The target is a DUF4351 domain-containing protein from an unclassified Comamonadaceae bacterium, possibly one domain of a longer chain. The binder is an antibody Fv. All structures and binding outcomes here come from computation, and none from experiment.

Target sequence: MTLAERSDTWAQQHQQKGEEKGGGLLLRRLLVRRFGALPSEIVAQITAATWVQLERWAERVLDAASLEEVFRP

Starting design: VH: QVQLQQPGAELVKPGASVKLSCKASGYTFTDTIIHWVKQRPGRGLEWIGRIDAEFGVTAYNEKFKSKATLQVDKPSSTAYMQLSSLTSEDSAVYYCARDDFDDNLAFDYWGQGTTLTVSS VL: QAVVTQESALTTSPGETVTLTCRSSTGAVGRFQSANWVQEKPDHLFTGLIGGTSNRVPGVPARFSGSLIGDKAALTITGGQTEDEAIYFCALQYNRPPVFGGGTKLTVL

Folding the sequences together gives this model.
């Protein structure tokens, strides 16, 4: 792996982390509006989530009846 | 330093309405949610409702939906609760409390409470 | 509607560890419920202690901690002090409006 390839990978990882952080904050705001204050364990789970997980949970927030339904496997 | 300022007392007659205020200072008002809580002696604490200070979105305890109306005034950093059709059952201490939405800390700072007396 | 139950009164001594509990009538307090702990001192002085079950409000002394113990939310005061004499309320929330417990009066002798 060249220095240029390593630099590009590093930049892509940082951009993805920034997008996931922003998506996590948005998801938290949606969840609080629907379900109220979140347990710290759920906040930690959102903070550690990948974009794929965040998209899945965000789509579920529209129709879920509970936090438990949002975060089902 | 975070402060929520409430008037100490209100005296009103049965059947009237009252609008209780909660003025926030020491932080960015629109980043938070304001809760309202009722306390009567021997009855503990009852949650009335909450309002998102940025968007004005509300949620209410079903028990209080026809009694309480929550509003915010963003320019003055002030939350309001209007109580209608007052009876002696509405005599209580009413608190506003902050929810630090971004830090996930509900009820972290409280106003000193307004003592509402409904008396003929 | 859920009922949130707390011990009505507890007594401790300076330096002792005391645990207050918060139980829901609708089942176990688990990872999908949020517990908040608030202290009331004389003249209606309310202070938030714990949010999200385990997050300490900034400025709250480290002797206060929140957790889940069994099927209940818990507030533990490690090495209690005389100024900790107060009424402690919990509020539980899960897909519904928060519900406050009746409060625990803690006496420190």
């Amino acid at each position: 792996m060249t220095l240029a390839e390593r630099s590009d990978t590093w930049a892509q990882q940082h951009q993805q982390k920034g997008e996931e952080k922003g998506g996590g904050l948005l998801l938290r705001r949606l969840l609080v509006r629907r379900f109220g204050a979140l347990p710290s364990e759920i906040v930690a789970q959102i903070t550690a989530a990948t974009w794929v997980q965040l998209e899945r949970w965000a789509e579920r927030v529209l129709d879920a009846a509970s936090l438990e339904e949002v975060f089902r496997p | 330093q975070v402060q929520l300022q409430q008037p100490g007392a209100e005296l009103v007659k049965p059947g009237a309405s009252v609008k209780l205020s909660c003025k926030a200072s020491g932080y960015t008002f629109t980043d938070t949610i304001i809760h309202w809580v009722k306390q009567r002696p021997g009855r503990g604490l009852e949650w009335i409702g909450r309002i998102d200070a940025e968007f004005g979105v509300t949620a209410y305890n079903e028990k209080f939906k026809s009694k309480a109306t929550l509003q915010v005034d963003k320019p003055s950093s002030t939350a309001y609760m209007q109580l209608s059709s007052l009876t002696s059952e509405d005599s209580a201490v009413y608190y506003c409390a902050r929810d630090d939405f971004d830090d996930n800390l509900a009820f972290d700072y409280w106003g000193q409470g307004t003592t509402l007396t409904v008396s003929s | 509607q859920a009922v949130v139950t707390q011990e009505s009164a507890l007594t401790t001594s300076p330096g002792e560890t005391v645990t207050l509990t918060c139980r829901s009538s609708t089942g176990a307090v688990g990872r999908f419920q949020s517990a908040n702990w608030v202290q009331e001192k004389p003249d209606h002085l309310f202070t938030g202690l714990i949010g999200g079950t385990s997050n300490r409000v900034p400025g709250v002394p480290a002797r206060f901690s929140g957790s889940l113990i069994g099927d209940k939310a818990a507030l533990t005061i490690t090495g209690g002090q005389t100024e900790d004499e107060a009424i402690y309320f919990c509020a539980l929330q899960y897909n519904r409006p928060p519900v406050f417990g009746g409060g625990t009066k803690l006496t420190v002798l």

Numbering runs sequentially along each chain, without an antibody numbering scheme. The Fv sits across a target helix carrying Arg28 to Phe35, the loop from Gly36 to Pro39, and the helix that begins at Ser40. VH covers the first helix: Phe101 lies against target Arg28, Arg29 and Val32, Asp52 forms a salt bridge with Arg29, and Arg50 hydrogen-bonds to the backbone of Val32 and Arg33.

VL follows the target loop with Ser34 and Gln93 and meets target Ser40 with Gly52 and Asn55. VL Arg31 pairs with target Glu41, while VL Phe32 rests on target Ile42, Leu67, Glu68 and Phe71. This design is the first lead.

## Variant 1: CDR-H3 and CDR-L1

VH Asp103 to Met, VH Asn104 to Tyr and VL Phe32 to Leu together decrease predicted affinity. In the lead, Asp103 only grazes target Arg28, Asn104 hydrogen-bonds to the backbone of target Leu38 and touches Val43, and Phe32 covers the patch around target Ile42. The variant cannot be placed reliably, so its contacts are unknown. Disturbing Asn104 or Phe32 could account for the loss, but the mutations cannot be separated. The starting design stays the lead.

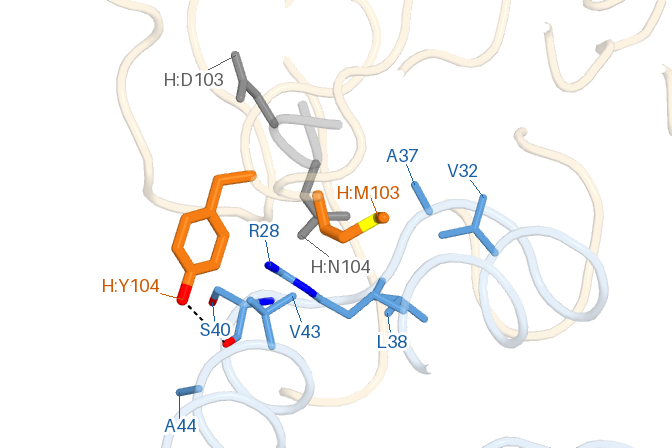
VH Asn104 to Tyr and Asp103 to Met near target Arg28, Leu38 and Val43, with old side chains gray, new ones orange and target residues blue. In every panel, a dashed line is a polar contact in that particular model; the discussion ignores those that don't recur across predictions.

## Variant 2: CDR-L2 and CDR-L3

Computed binding goes up with VL Asn55 to Asp, Gln93 to Asn and Arg96 to Ala. Asp55 keeps the hydrogen bond to target Ser40. The shorter Asn93 keeps the bond to the backbone of target Ala37, though it gives up Gln's packing on Gly36 and Ala37. Ala96 brushes target Phe35, whereas Arg had no stable contact.

Nearby, VL Ser34 gains a hydrogen bond to the backbone of target Leu38, and VL Asn95 loses its packing on Phe35. Smaller side chains may let VL settle better along the target loop, though the credit belongs to the set. All three mutations enter the current lead.

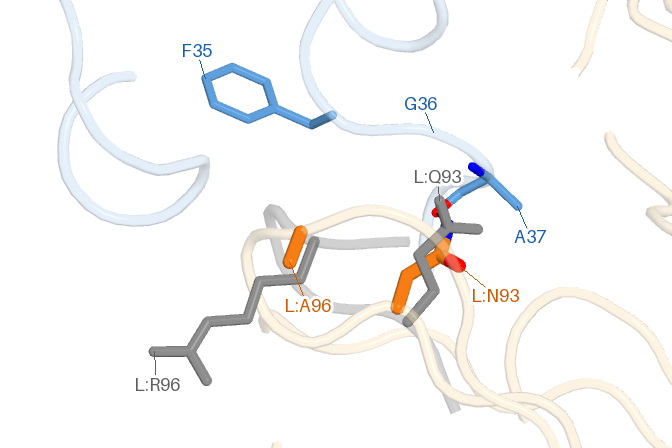
VL Gln93 to Asn and Arg96 to Ala beside target Phe35, Gly36 and Ala37.

## Variant 3: VL position 33

VL Gln33 to Glu is predicted to be harmless, with no gain either. Both side chains make only glancing contact with target Pro39, so the added charge has no evident partner. The current lead keeps Gln33.

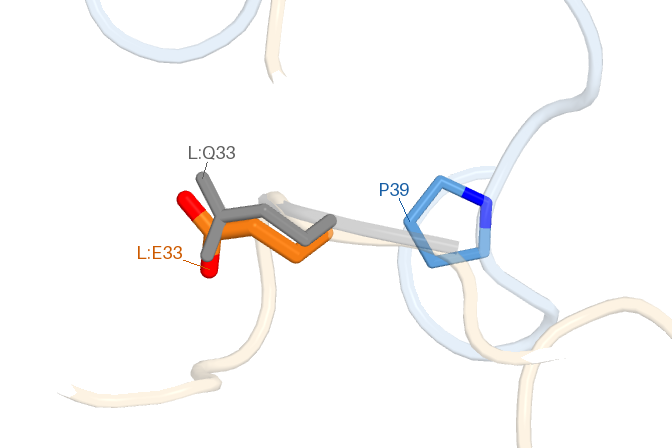
VL Gln33 to Glu next to target Pro39.

## Variant 4: VL position 32

With VL Phe32 to Ile, predicted affinity decreases sharply. The lead's ring lies on target Ile42, Leu67 and Glu68, and the variant has no dependable pose. Ile is also hydrophobic, but it is shorter and branches close to the backbone, so it probably cannot cover the same surface as a flat ring. Phe32 stays.

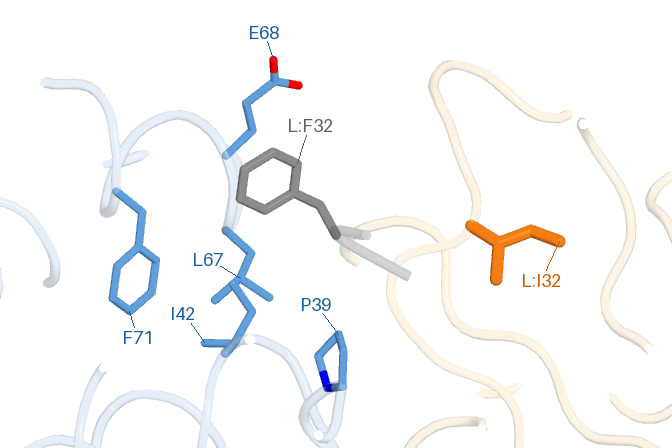
VL Phe32 to Ile, laid onto the earlier design's pose, with target Pro39, Ile42, Leu67, Glu68 and Phe71.

## Variant 5: VH position 99

VH Asp99 to His is predicted to be helpful. Asp has no persistent contact with the target, while His packs against target Ala37. The ring plausibly fills space beside this small nonpolar residue, where a carboxylate has nothing to pair with. His99 joins the current lead.

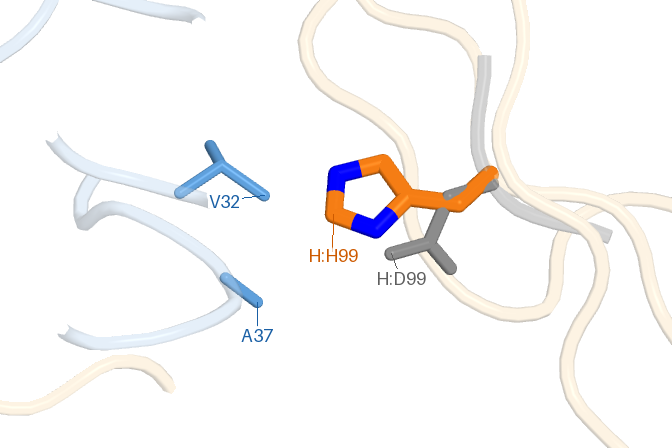
VH Asp99 to His near target Val32 and Ala37.

## Variant 6: VL position 34

Computed binding goes down steeply for VL Ser34 to Ile. Ser fits against target Ala37, Leu38 and Pro39 and hydrogen-bonds to the Leu38 backbone. No trustworthy pose emerges with Ile. It lacks the hydroxyl and adds branched bulk, which likely crowds a close fit against the loop. Ser34 is retained.

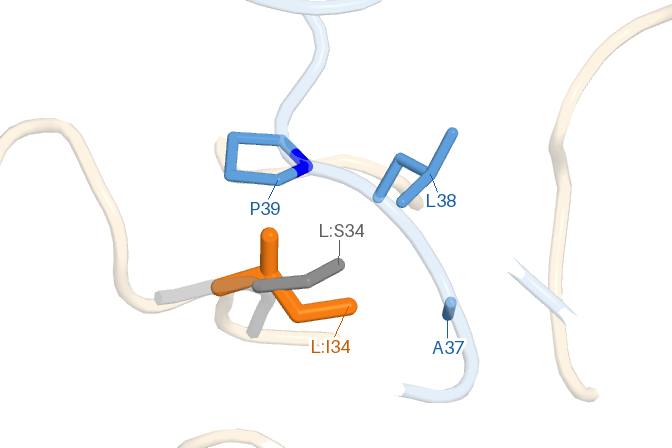
VL Ser34 to Ile against target Ala37, Leu38 and Pro39.

## Variant 7: CDR-H3 and CDR-L2

The combination of VH Asp102 to Trp, VH Asp103 to Trp and VL Gly52 to Trp is predicted to be very harmful. In the lead, the Asp102 backbone hydrogen-bonds to target Arg28, Asp103 lies at the fringe of that residue, and the Gly52 backbone bonds to target Ser40. The variant's placement is too uncertain to assign contacts. Backbone bonds require a close approach that large indole rings could block, although no one Trp can be blamed. None is kept.

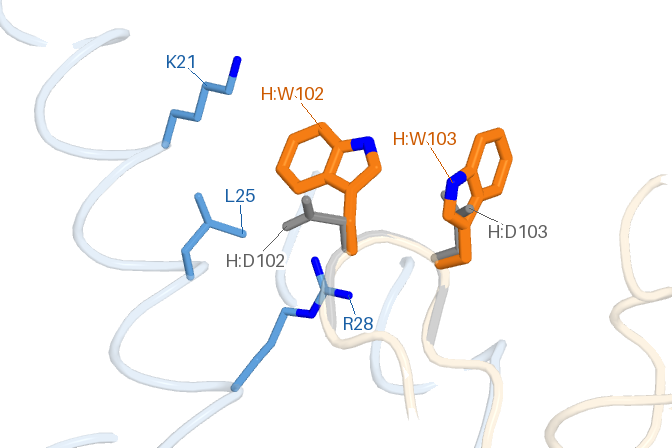
VH Asp102 to Trp and Asp103 to Trp, laid onto the earlier design's pose, near target Lys21, Leu25 and Arg28.

## Variant 8: VL position 94

VL Tyr94 to His leaves predicted affinity essentially unchanged. Tyr94 hydrogen-bonded to target Glu68 in the starting design, but it has no lasting contact in the current lead, and His makes none either. Tyr94 stays.

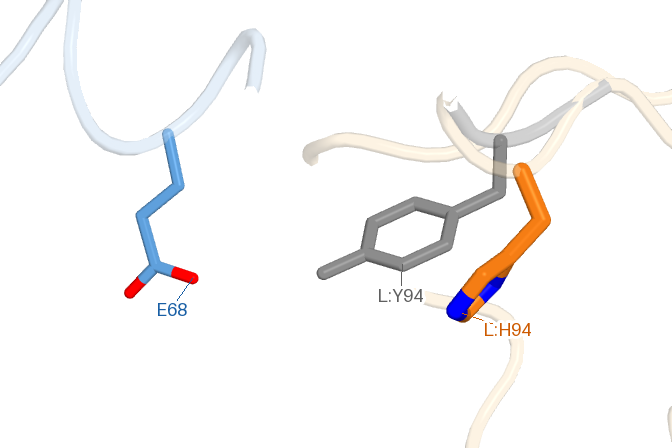
VL Tyr94 to His with target Glu68.

## Variant 9: VL position 54

Computed binding holds level for VL Ser54 to Thr. Either residue just skims target Ser40, so the extra methyl group appears neither to fill a gap nor to collide. The current lead keeps Ser54.

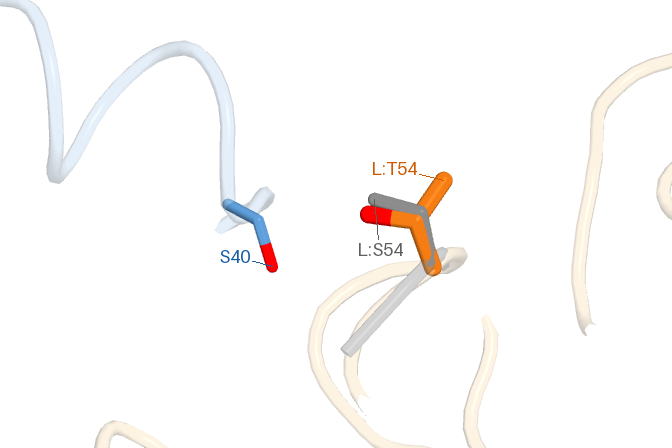
VL Ser54 to Thr near target Ser40.

## Variant 10: VL position 96

VL Ala96 to Pro is predicted to be neutral. Ala's faint contact with target Phe35 disappears at no apparent cost, suggesting that it contributes little. Ala96 remains.

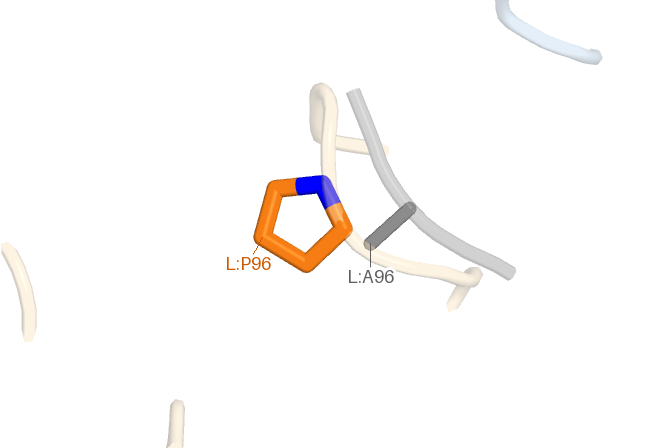
VL Ala96 to Pro, with no target residue close enough to draw.

## Variant 11: VH position 103

Predicted affinity increases with VH Asp103 to Ser. Both residues make only marginal contact with target Arg28, so the contacts do not explain the gain. A small neutral residue might ease charge repulsion in a loop that also carries VH Asp100 and Asp102, but that is conjecture. Ser103 is carried into the current lead.

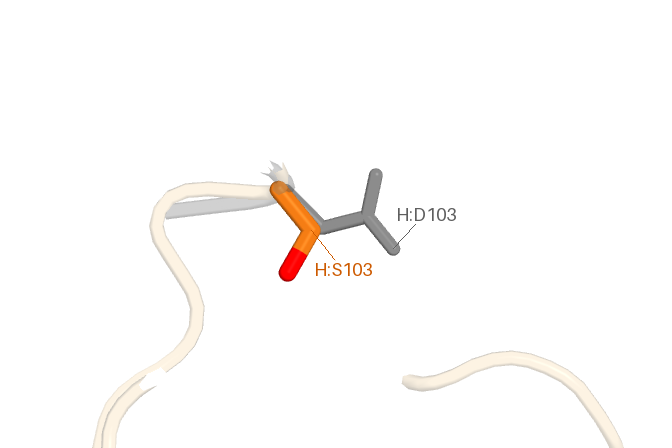
VH Asp103 to Ser, with no target residue near enough to be shown.

## Variant 12: CDR-H2, CDR-L1 and CDR-L3

VH Phe55 to Leu, VL Gln33 to Val and VL Tyr94 to His leave computed binding about where it was. Phe55 lies on target Arg29 in the current lead, whereas Leu lies on Arg33. Val33 remains peripheral to target Pro39, and His94 now hydrogen-bonds to target Glu68.

Target Arg29 gains a salt bridge with VH Asp31, but loses the one with VH Asp52 and its bond to the VH Thr30 backbone. VL Phe32 adds packing on target Phe71, and VL Asn95 bonds to Glu68. These exchanges seem to balance, and the current lead stands.

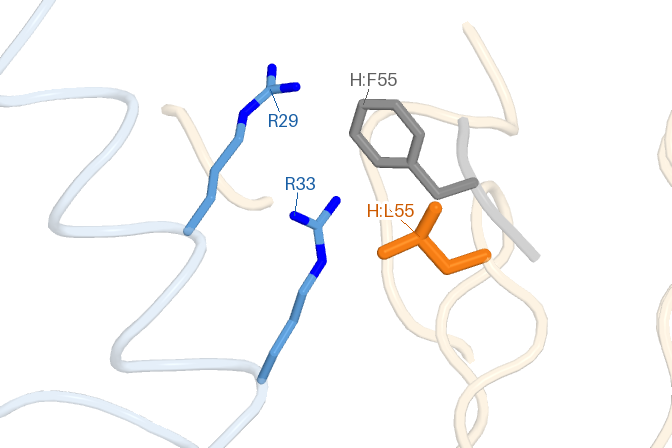
VH Phe55 to Leu beside target Arg29 and Arg33.

## Variant 13: CDR-H3 and CDR-L3

Together, VH Asp100 to Leu, VH Leu105 to Asn and VL Tyr94 to His are predicted to be harmful. None of these positions holds a steady contact with the target, before or after. However, hydrogen bonds are lost from VH Arg50 to the target Val32 backbone, from the VH Phe101 backbone to target Arg28, and from VH Asn104 to the target Leu38 backbone. Asn104 bonds to target Arg28 and Ser40 instead.

His94 alone was neutral in an earlier lead, so the VH pair is the likelier cause, perhaps by reshaping CDR-H3. The mutations are dropped.

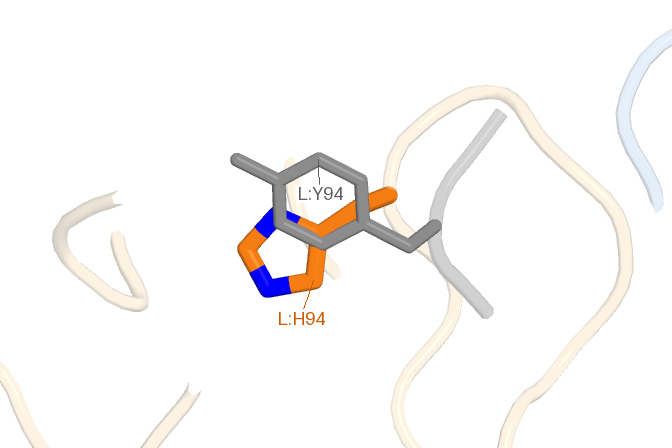
VL Tyr94 to His, with no target residue within drawing distance.

## Variant 14: CDR-L1 and the VL framework

Predicted affinity decreases greatly with VL Phe32 to Leu, Asn36 to Arg and Gly51 to Arg. In the lead, Phe32 covers target Ile42, Leu67 and Glu68, while Asn36 and the framework residue Gly51 lightly touch target Ala37 and Ser40, respectively. The variant yields no reliable pose. Losing the ring fits the earlier results at position 32, but the long, charged arginines may also lack room. The current lead is unchanged.

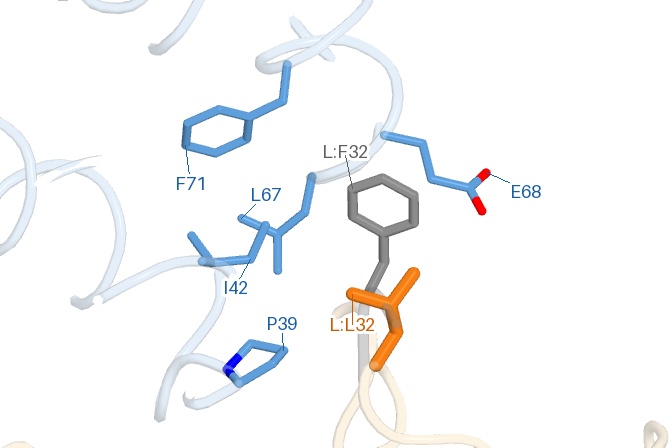
VL Phe32 to Leu with target Pro39, Ile42, Leu67, Glu68 and Phe71.

## Variant 15: CDR-H2, CDR-H3 and CDR-L2

For VH Glu54 to Gln, VH Asn104 to Tyr and VL Gly52 to Asp, computed binding goes down by a wide margin. Position 54 stays at the edge of target Arg29. Tyr104 packs on target Arg28 and Val43 but lacks Asn's bond to the Leu38 backbone. VL Asp52 touches and hydrogen-bonds to target Ser40, without Gly's backbone-to-backbone pairing.

VH Ile33 gains packing on target Val32, but the VH Asp102 backbone loses target Arg28, and VL Ser34 loses both its Ala37 packing and its Leu38 bond. The added bulk probably displaces the Fv from the loop, and the new packing does not compensate. The set is discarded.

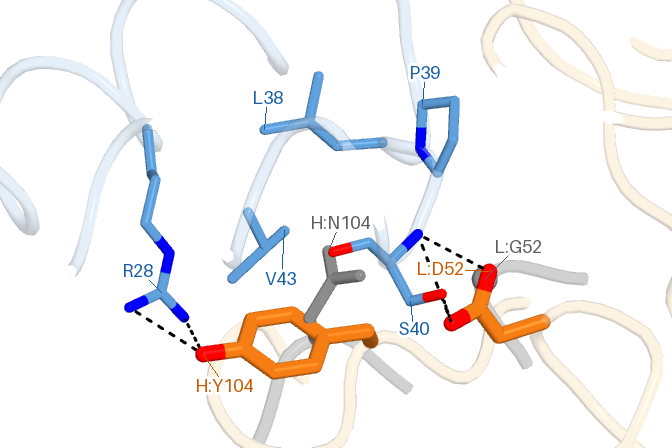
VH Asn104 to Tyr and VL Gly52 to Asp around target Arg28, Leu38, Ser40 and Val43.

## Variant 16: VL position 93

VL Asn93 to Gln, a return to the starting residue, decreases predicted affinity. In the current lead, Asn hydrogen-bonds to the backbone of target Phe35 and Ala37 and packs on Gly36 and Ala37. Gln retains the Phe35 and Gly36 contacts but loses Ala37.

VH Asp52 and Phe55 also shift from target Arg29 to Arg33, VH Thr30 loses its bond to Arg29, and VH Asn104 gains packing on target Leu38. With the same amide on both residues, the shorter reach appears to suit this loop, which supports a role for Asn93 in variant 2. Asn93 stays.

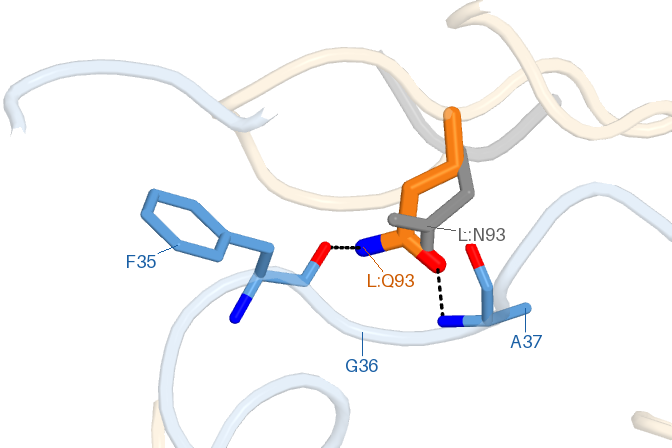
VL Asn93 to Gln beside target Phe35, Gly36 and Ala37.

## The resulting design

The best design overall is variant 11, carrying VH Asp99 to His and Asp103 to Ser, and VL Asn55 to Asp, Gln93 to Asn and Arg96 to Ala. Its predicted affinity is far above that of the starting design, and its modelled interface is moderately confident.

Final design: VH: QVQLQQPGAELVKPGASVKLSCKASGYTFTDTIIHWVKQRPGRGLEWIGRIDAEFGVTAYNEKFKSKATLQVDKPSSTAYMQLSSLTSEDSAVYYCARHDFDSNLAFDYWGQGTTLTVSS VL: QAVVTQESALTTSPGETVTLTCRSSTGAVGRFQSANWVQEKPDHLFTGLIGGTSDRVPGVPARFSGSLIGDKAALTITGGQTEDEAIYFCALNYNAPPVFGGGTKLTVL

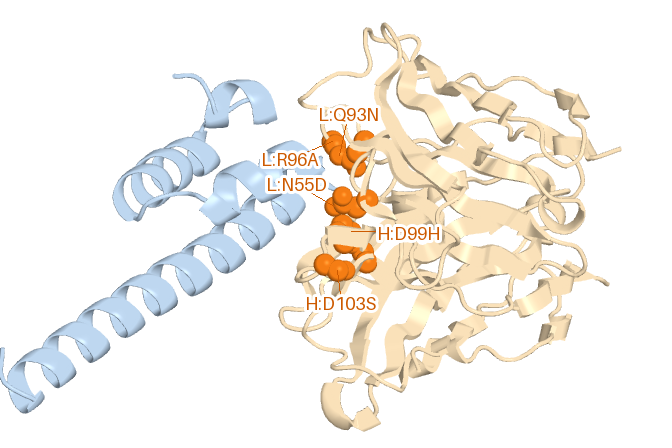
The whole final complex, with the target pale blue, the binder pale orange and the side chains that differ from the start as orange spheres.

## What this target wants

The predictions favor a close fit along target Phe35 to Ser40, with compact polar residues bonding to its backbone: Ser at VL 34, Asn at VL 93 and, on evidence from combined mutations, Asn at VH 104. They also favor His at VH 99 against target Ala37, Phe at VL 32 over target Ile42 and Leu67, and Ser over Asp at VH 103. Gly at VL 52 pairs with the target Ser40 backbone, and both variants that replace it, alongside other mutations, fare far worse.

VH Arg50, Asp52, Phe101 and Asp102 hold the arginine-rich target helix, and VL Arg31 pairs with target Glu41, though none is tested alone. VL positions 33, 54, 94 and 96 tolerate the single substitutions tried. The predictions argue against adding bulk where the Fv meets the target loop, replacing the VL Phe32 ring with an aliphatic side chain, or assuming that CDR-H3 residues without target contacts are free to change.